Designing a nanobody against a translation initiation factor from Oligoflexus

The surface that the nanobody covers on this Oligoflexus translation initiation factor has two parts. One is a loop near the amino terminus, mixing charged and hydrophobic side chains. The other is a largely helical face, where glutamates lie beside a nonpolar patch.

Target sequence: MADKLVYVTGKGSTRKDDKTKSWQAAAGPTKMRLEMKGRGGKTVTVLWNFPFSEEEVKALVKAIQQRSACGATLKDGRAEFQGDVKDKALAYFQEQGWKLQQAGG

Starting nanobody: QVQLVESGGGLVQAGDSLRLSCAASGRLLVILEEGWFRQAPGKERERVASIDFVVAKTDYADSVKGRFTISRDNAKRTLYLQMNTLKPEDTAVYYCAALYGSGRTYWGQGTQVTVSS

Predicted complex (target, then binder):
């Protein structure tokens, strides 16, 4: 409910964020690859090279995580999702109208 | 910067259908939710229909369920509202709105829909 599209009396609010630095948007397009982690060979799906602000990337990571019912982390411009969520990530990017480039591996 | 522009409004008879369009232009931002709102004279603006991009669900006001359908052409960045079986009480200015990952909401200028009995 907190991040819902609603009309409030008067002007809709815009949150002024107070972070300012280490994040730099990449040139894009966003890239995706499957990786194997740990001795058990667990599959993870990795996205990077985001042409978005940090706030926007946090939002997209949350959306894909919720649709996939998986754990996810965002660190140093890379989002890592537990499991193979490639199809859900592709569908999400397509719904948003963005390009998602699948990298080798 | 994003601009939203509605079109497709007009004067119709009760029982008619009408399709509204909302074209987005400008930067490609992370969409959290898009939707249609309306405001009749003397009333507060109210939500009509919306698409939640986080959970991939649509939602409708009770007064329009079964009659209105929201949809989107993602490649064209265009949101639609198909309005069937229109009633005089659907008369309003219809606005599209989009909530982005930054927390910012953008609004269109509105398009008038008038349904005569």
């Amino acid at each position: 409910m907190a991040d819902k599209l609603v009309y409030v009396t008067g002007k809709g609010s815009t949150r002024k964020d107070d972070k300012t630095k280490s994040w730099q948007a990449a040139a894009g397009p966003t890239k995706m690859r499957l990786e194997m982690k740990g001795r058990g060979g667990k599959t993870v799906t990795v996205l990077w090279n985001f042409p978005f602000s940090e706030e926007e990337v946090k939002a997209l990571v949350k959306a894909i995580q919720q649709r996939s019912a998986c754990g996810a982390t965002l660190k140093d411009g890379r989002a890592e999702f537990q499991g193979d969520v490639k199809d859900k990530a592709l569908a999400y990017f397509q719904e948003q109208g963005w390009k998602l480039q699948q990298a080798g591996g | 910067q994003v601009q939203l522009v509605e079109s497709g409004g007009g004067l119709v008879q009760a029982g008619d259908s009408l399709r509204l369009s909302c074209a987005a232009s400008g930067r490609l931002l992370v969409i959290l939710e898009e939707g249609w709102f309306r405001q009749a004279p003397g009333k507060e603006r109210e939500r009509v229909a919306s698409i939640d991009f986080v959970v991939a669900k649509t939602d409708y006001a009770d007064s329009v369920k079964g009659r209105f359908t929201i949809s989107r052409d993602n490649a064209k960045r265009t949101l639609y509202l198909q309005m069937n079986t229109l009633k005089p009480e659907d008369t309003a200015v219809y606005y599209c709105a989009a909530l982005y990952g930054s927390g910012r909401t953008y609004w269109g200028q509105g398009t008038q829909v008038t349904v005569s009995s």

None of these designs has been made or assayed; all structures and outcomes are computed. Numbering runs sequentially along each chain, not by an antibody scheme. Each step mutates the template, the best nanobody so far, and is compared with it.

Problem: What happens when CDR1 takes Leu29 to Arg and Glu33 to Asp?

Solution: Predicted affinity rises, and both mutations enter the template. The shorter Asp33 keeps the hydrogen bond to the backbone of target Leu5 and adds contact with target Lys4, whose charge may suit it. Arg29 only grazes target Glu56, where leucine packed. Neither mutation can be credited alone.

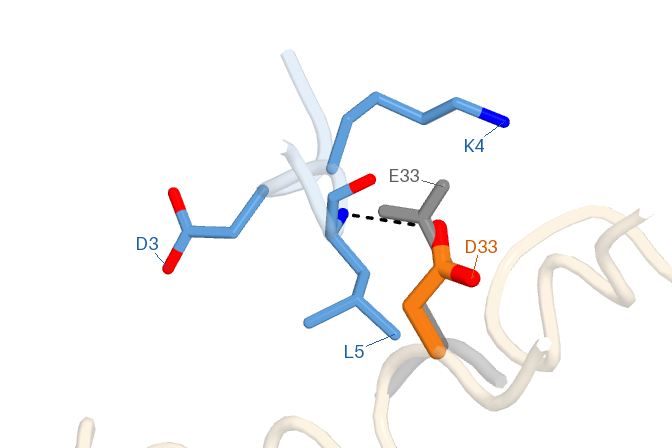
Glu33 to Asp, with the old side chain gray, the new one orange, and target Asp3, Lys4 and Leu5 blue. Dashes in these pictures mark polar contacts in a single prediction; only those that persist from model to model count as bonds in the text.

Problem: How does the template respond to Val30 to Lys in CDR1 and Leu99 to Arg in CDR3?

Solution: The variant ranks far lower and cannot be placed reliably on the target. Val30 nestles against target Phe52, Glu56, Leu60 and Trp98, and Leu99 against target Asp3 and Leu5. Burying charge against the nonpolar members of these groups is probably costly.

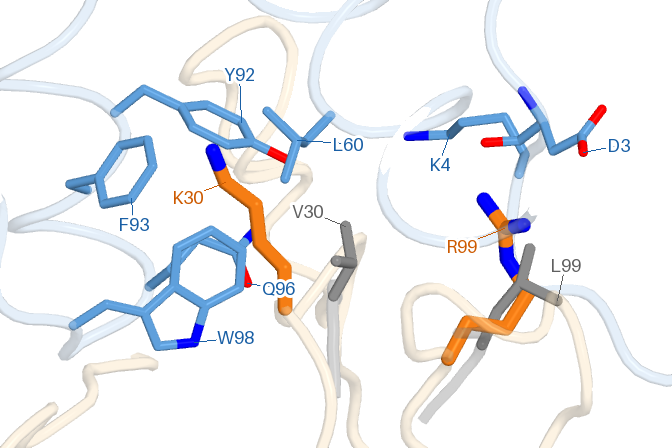
Val30 to Lys and Leu99 to Arg, laid onto the earlier pose, with target Asp3, Leu60 and Trp98.

Problem: What about Gly35 to Ser in CDR1 with Asp52 to Val in CDR2?

Solution: This pair is expected to reduce affinity greatly, and no dependable binding mode emerges. Valine cannot replace the salt bridge from Asp52 to target Lys4. That is a plausible cause, since Gly35 merely brushes target Leu5.

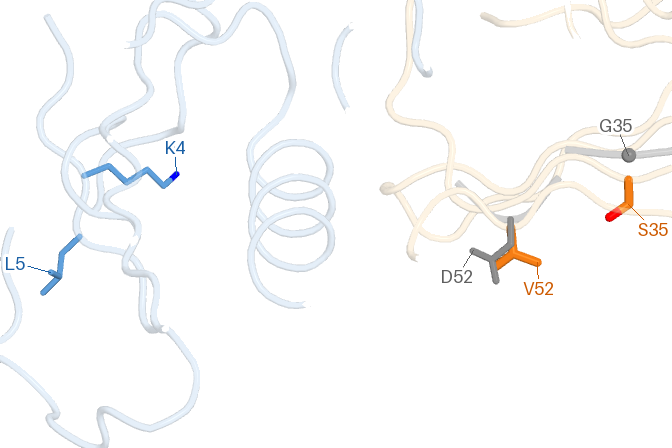
Asp52 to Val and Gly35 to Ser, with target Lys4 and Leu5.

Problem: Within CDR1, what follows from Ile31 to Gly and Asp33 to Glu?

Solution: Predicted affinity falls steeply, leaving the pose uncertain. Ile31 holds target Gln96 through packing and a backbone hydrogen bond; glycine removes the side chain and may loosen the loop. Glu33, which reaches target Leu5 in the starting design, seems the less disruptive mutation.

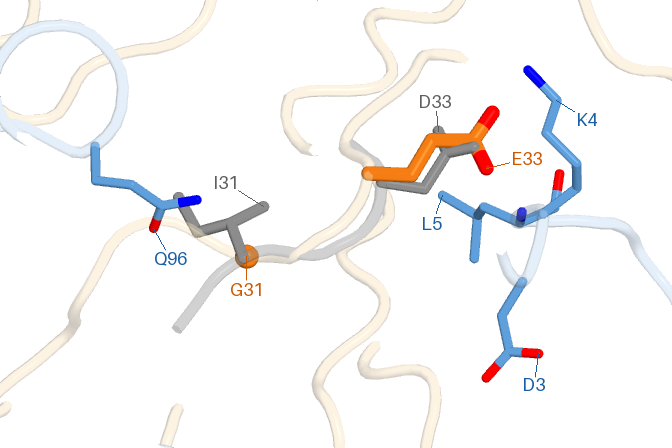
Asp33 to Glu and Ile31 to Gly, laid onto the earlier pose, with target Lys4, Leu5 and Gln96.

Problem: Does Ser102 to Asp in CDR3 help or hurt?

Solution: It is predicted to boost binding and is carried forward. Serine's backbone hydrogen bond to target Arg15 gives way to glancing contact with target Glu55 and Glu56, both acidic like aspartate. These contacts do not explain the gain.

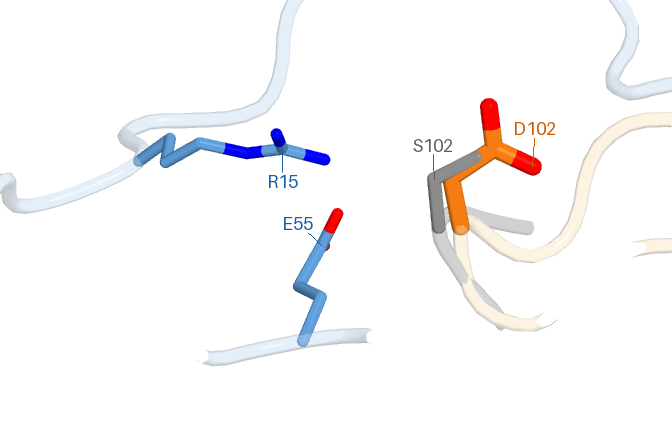
Ser102 to Asp, with target Arg15 and Glu55.

Problem: Next door, what does Gly101 to Ala do?

Solution: The design ranks lower. The added methyl rests on target Glu56, which glycine only skims, but Val30 loses target Phe52 and Leu60, and framework contacts rearrange around target Glu95. The lost hydrophobic packing may outweigh the new contacts.

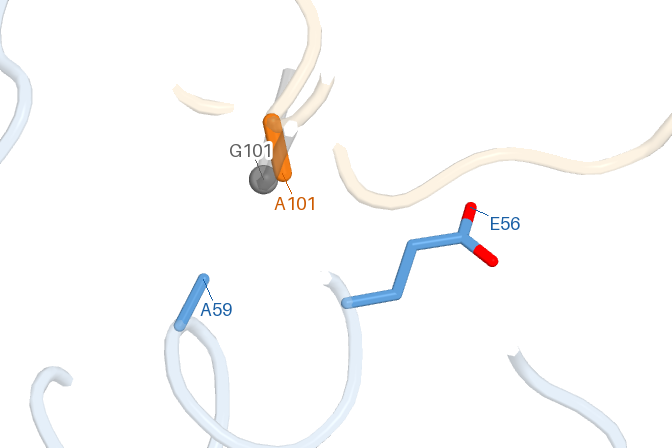
Gly101 to Ala, with target Glu56 and Ala59.

Problem: How do Ala56 to Ser in CDR2 and Gly103 to Lys in CDR3 fare?

Solution: Together they are expected to enhance affinity, and the template takes both. Ser56 hydrogen-bonds to target Glu95, which alanine hardly reaches. Lys103 forms a salt bridge with target Asp3, where glycine had no stable partner. Either pairing with an acid could supply the gain.

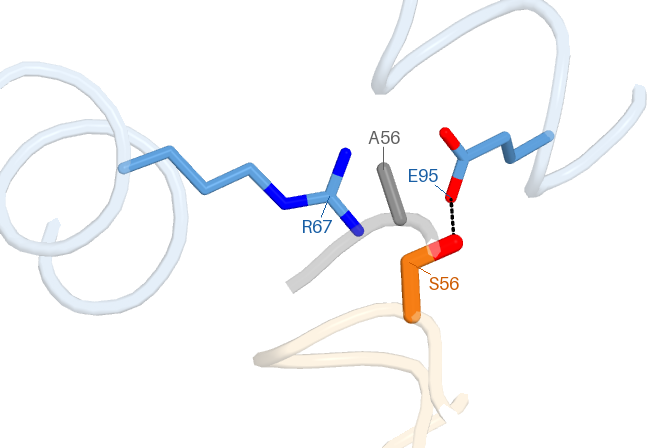
Ala56 to Ser, with target Arg67 and Glu95.

Problem: What comes of Gly35 to Leu with Asp52 to Gln?

Solution: Predicted affinity drops sharply. Neutral glutamine loses the salt bridge to target Lys4, and Leu35 finds no lasting contact. The nanobody shifts, breaking hydrogen bonds from Val30 to target Glu56 and from Asp33 to target Leu5.

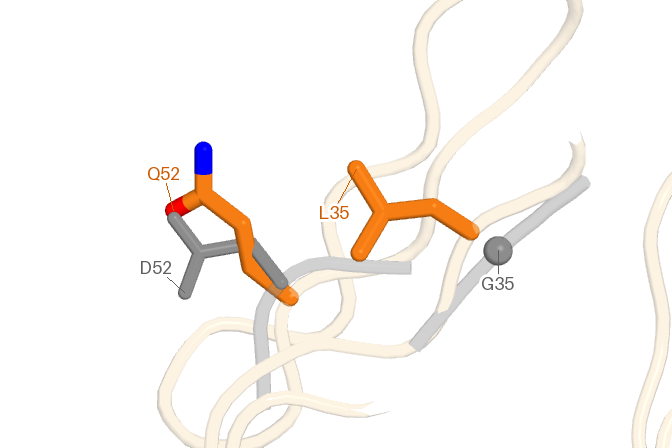
Asp52 to Gln and Gly35 to Leu, with the old binder laid onto the new pose.

Problem: Suppose the step is Gly35 to Asn with Ala97 to Ser in CDR3?

Solution: The ranking is about unchanged, and the template stays. Both positions lose touch with target Leu5, as does the hydrogen bond from Asp33. Position 35 can evidently accept a side chain, which points toward Asp52 as the important loss in the earlier pairs.

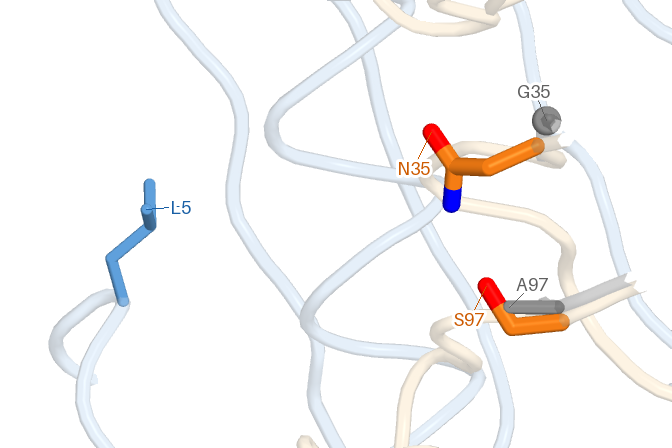
Ala97 to Ser and Gly35 to Asn, with target Leu5.

Problem: In CDR3, what is the effect of Asp102 to Tyr and Arg104 to Thr?

Solution: They are predicted to diminish binding greatly. Tyr102 leans on target Glu55, while Thr104 gives up the packing on target Arg15 along with a like-charge encounter. Arg29 and Val30 also lose backbone hydrogen bonds, so any relief from repulsion seems outweighed.

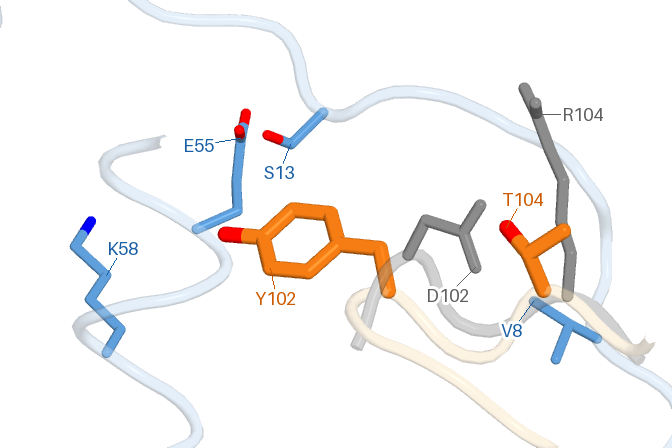
Asp102 to Tyr and Arg104 to Thr, with the old binder laid onto the new pose, near target Ser13, Glu55 and Lys58.

Problem: How does CDR1 take Val30 to Leu and Glu34 to Leu?

Solution: The variant ranks far lower. Leu30 reaches target Ala59, Tyr92 and Gln96 but loses target Phe52 and the backbone hydrogen bond to target Glu56. Position 34 stays marginal to the interface. Leucine may be too long to seat the loop, though removing the charge at 34 could also matter.

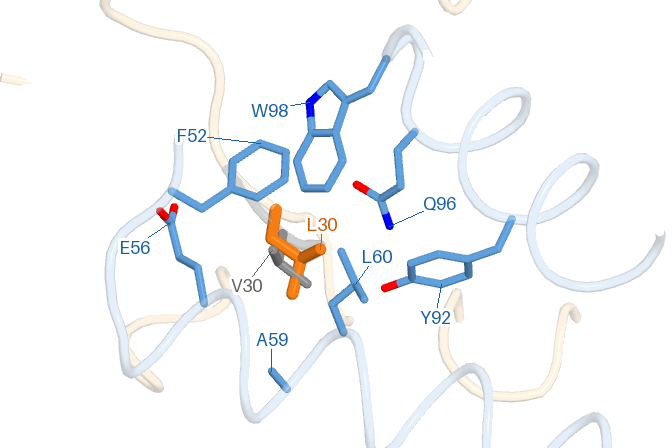
Val30 to Leu, with target Phe52, Glu56, Leu60 and Trp98.

Problem: What results from Ile31 to Tyr with Asp102 to Arg?

Solution: Modelled affinity falls a long way, with no trustworthy pose. A bulky ring may not fit where Ile31 meets target Gln96. Arginine looks suited to nearby target Glu55 and Glu56, yet does not rescue the pair.

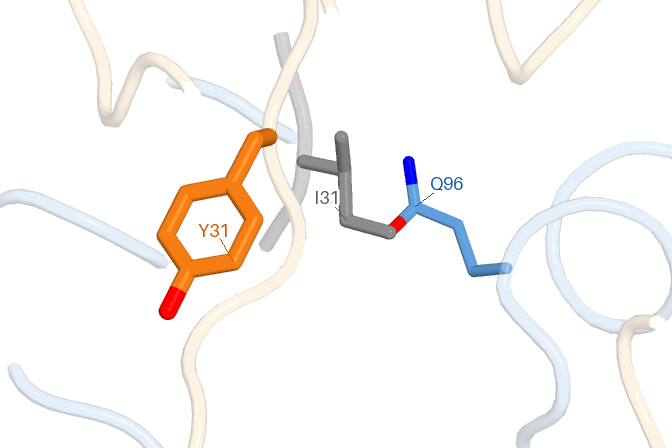
Ile31 to Tyr, laid onto the earlier pose, with target Gln96.

Problem: What do Val30 to Ile and Ile31 to Leu do together?

Solution: They are expected to reduce affinity severely, and the nanobody's placement becomes unclear. The original residues fit the patch around target Leu60 and Gln96. Both replacements remain hydrophobic, suggesting that size and branching matter at one or both positions.

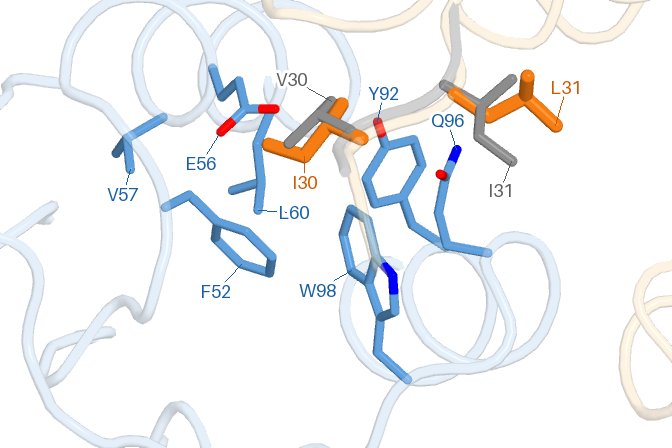
Val30 to Ile and Ile31 to Leu, with target Phe52, Leu60, Gln96 and Trp98.

Problem: Where does Asp102 to Lys rank on its own?

Solution: Far lower, and without a reliable pose. Asp102 lies at the edge of target Glu55 and Glu56, so simple charge pairing would favor lysine. The contacts leave this unexplained, although crowding positive charge beside the nanobody's Lys103 and Arg104 may contribute.

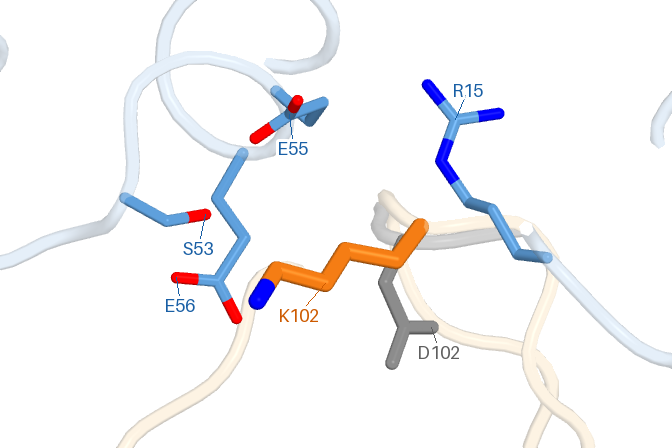
Asp102 to Lys, with target Arg15, Glu55 and Glu56.

Problem: What happens with Arg29 to Met and Arg104 to Tyr?

Solution: Predicted affinity plunges, and no convincing complex forms. In this template Arg29 makes a salt bridge with target Glu56 and a backbone hydrogen bond to target Trp98. Methionine cannot keep the bridge, and tyrosine may disturb the packing on target Arg15.

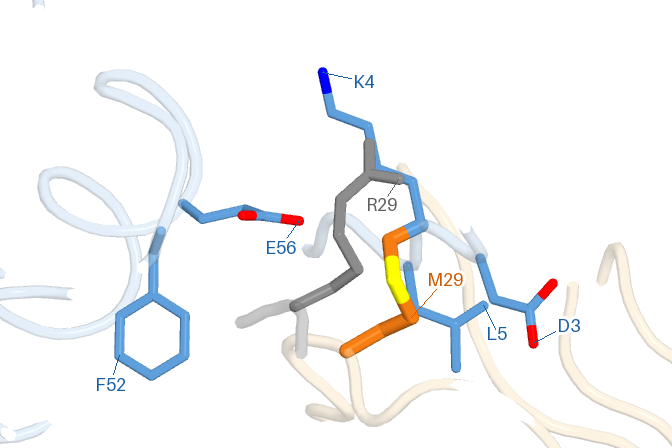
Arg29 to Met, with target Lys4, Phe52 and Glu56.

Problem: How about Arg29 to Phe with Leu99 to Phe?

Solution: This step is predicted to diminish binding. Phe29 loses both the salt bridge and the backbone hydrogen bond. Phe99 no longer settles on target Asp3, Lys4 and Leu5, perhaps because a rigid ring fits that loop less well than leucine.

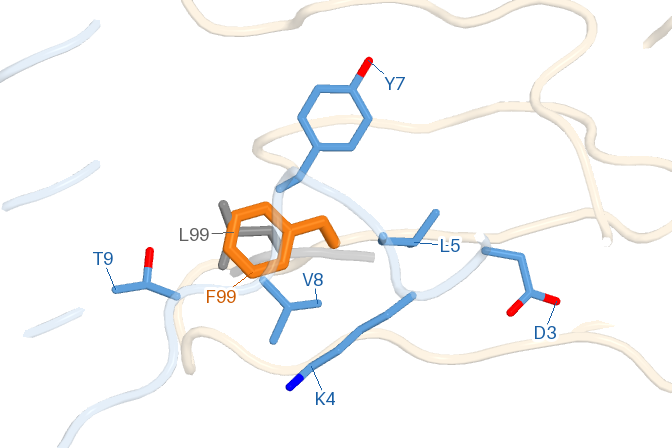
Leu99 to Phe, with target Asp3, Lys4, Leu5 and Tyr7.

Problem: What does Gly101 to Ala do in the present template?

Solution: Predicted affinity holds about level, and glycine stays. Alanine again meets target Glu56. Val30 loses a backbone hydrogen bond but this time keeps its hydrophobic packing, which may explain the milder outcome.

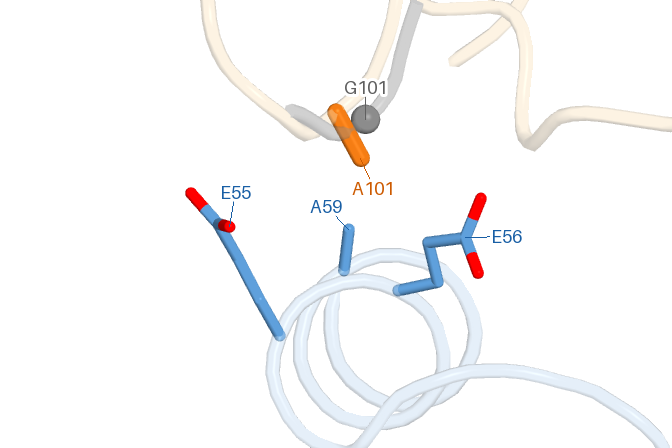
Gly101 to Ala, with target Glu55, Glu56 and Ala59.

Problem: What follows from Phe53 to Lys in CDR2 and Asp102 to Glu?

Solution: The design ranks far lower. Lys53 keeps the backbone hydrogen bond to target Arg67 and adds a bond to the backbone of target Glu95, while Glu102 remains peripheral. However, Ile31 loses its packing on target Gln96, and framework Arg47 its bond to target Leu5, possibly the greater cost.

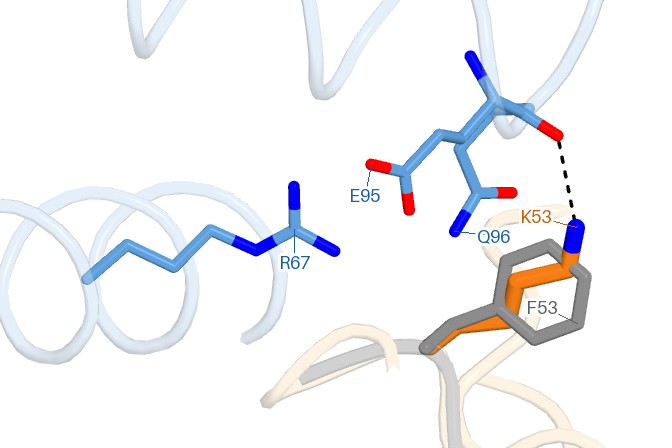
Phe53 to Lys, with target Arg67, Glu95 and Gln96.

The best design carries Leu29 to Arg, Glu33 to Asp, Ala56 to Ser, Ser102 to Asp and Gly103 to Lys. It ranks far above the start, and its interface is predicted with moderate confidence.

Final nanobody: QVQLVESGGGLVQAGDSLRLSCAASGRLRVILDEGWFRQAPGKERERVASIDFVVSKTDYADSVKGRFTISRDNAKRTLYLQMNTLKPEDTAVYYCAALYGDKRTYWGQGTQVTVSS

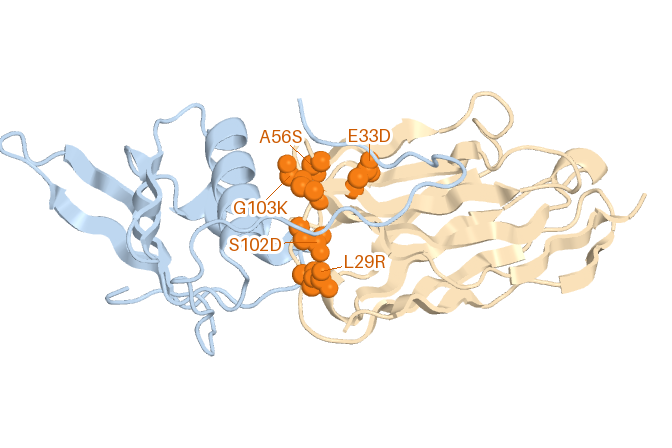
The final complex, with the target pale blue, the nanobody pale orange and the mutated side chains as orange spheres.

On the helical face, the predictions favor a compact valine at binder position 30 against target Phe52, Leu60 and Trp98, and isoleucine at 31 against target Gln96. Around them, they favor partners for the acids: Arg29 for target Glu56 and Ser56 for target Glu95.

Along the amino-terminal loop, they favor Asp52 for target Lys4, Lys103 for target Asp3, and Asp33 and Leu99 beside target Leu5. Framework Phe37, Arg45 and Trp107, never varied here, cover target Tyr7. Aspartate is preferred at binder position 102, for unclear reasons.

The predictions argue against enlarging or charging position 30, reshaping 31, neutralizing 52, replacing Arg104 or making 102 positive, though most of these warnings rest on paired mutations.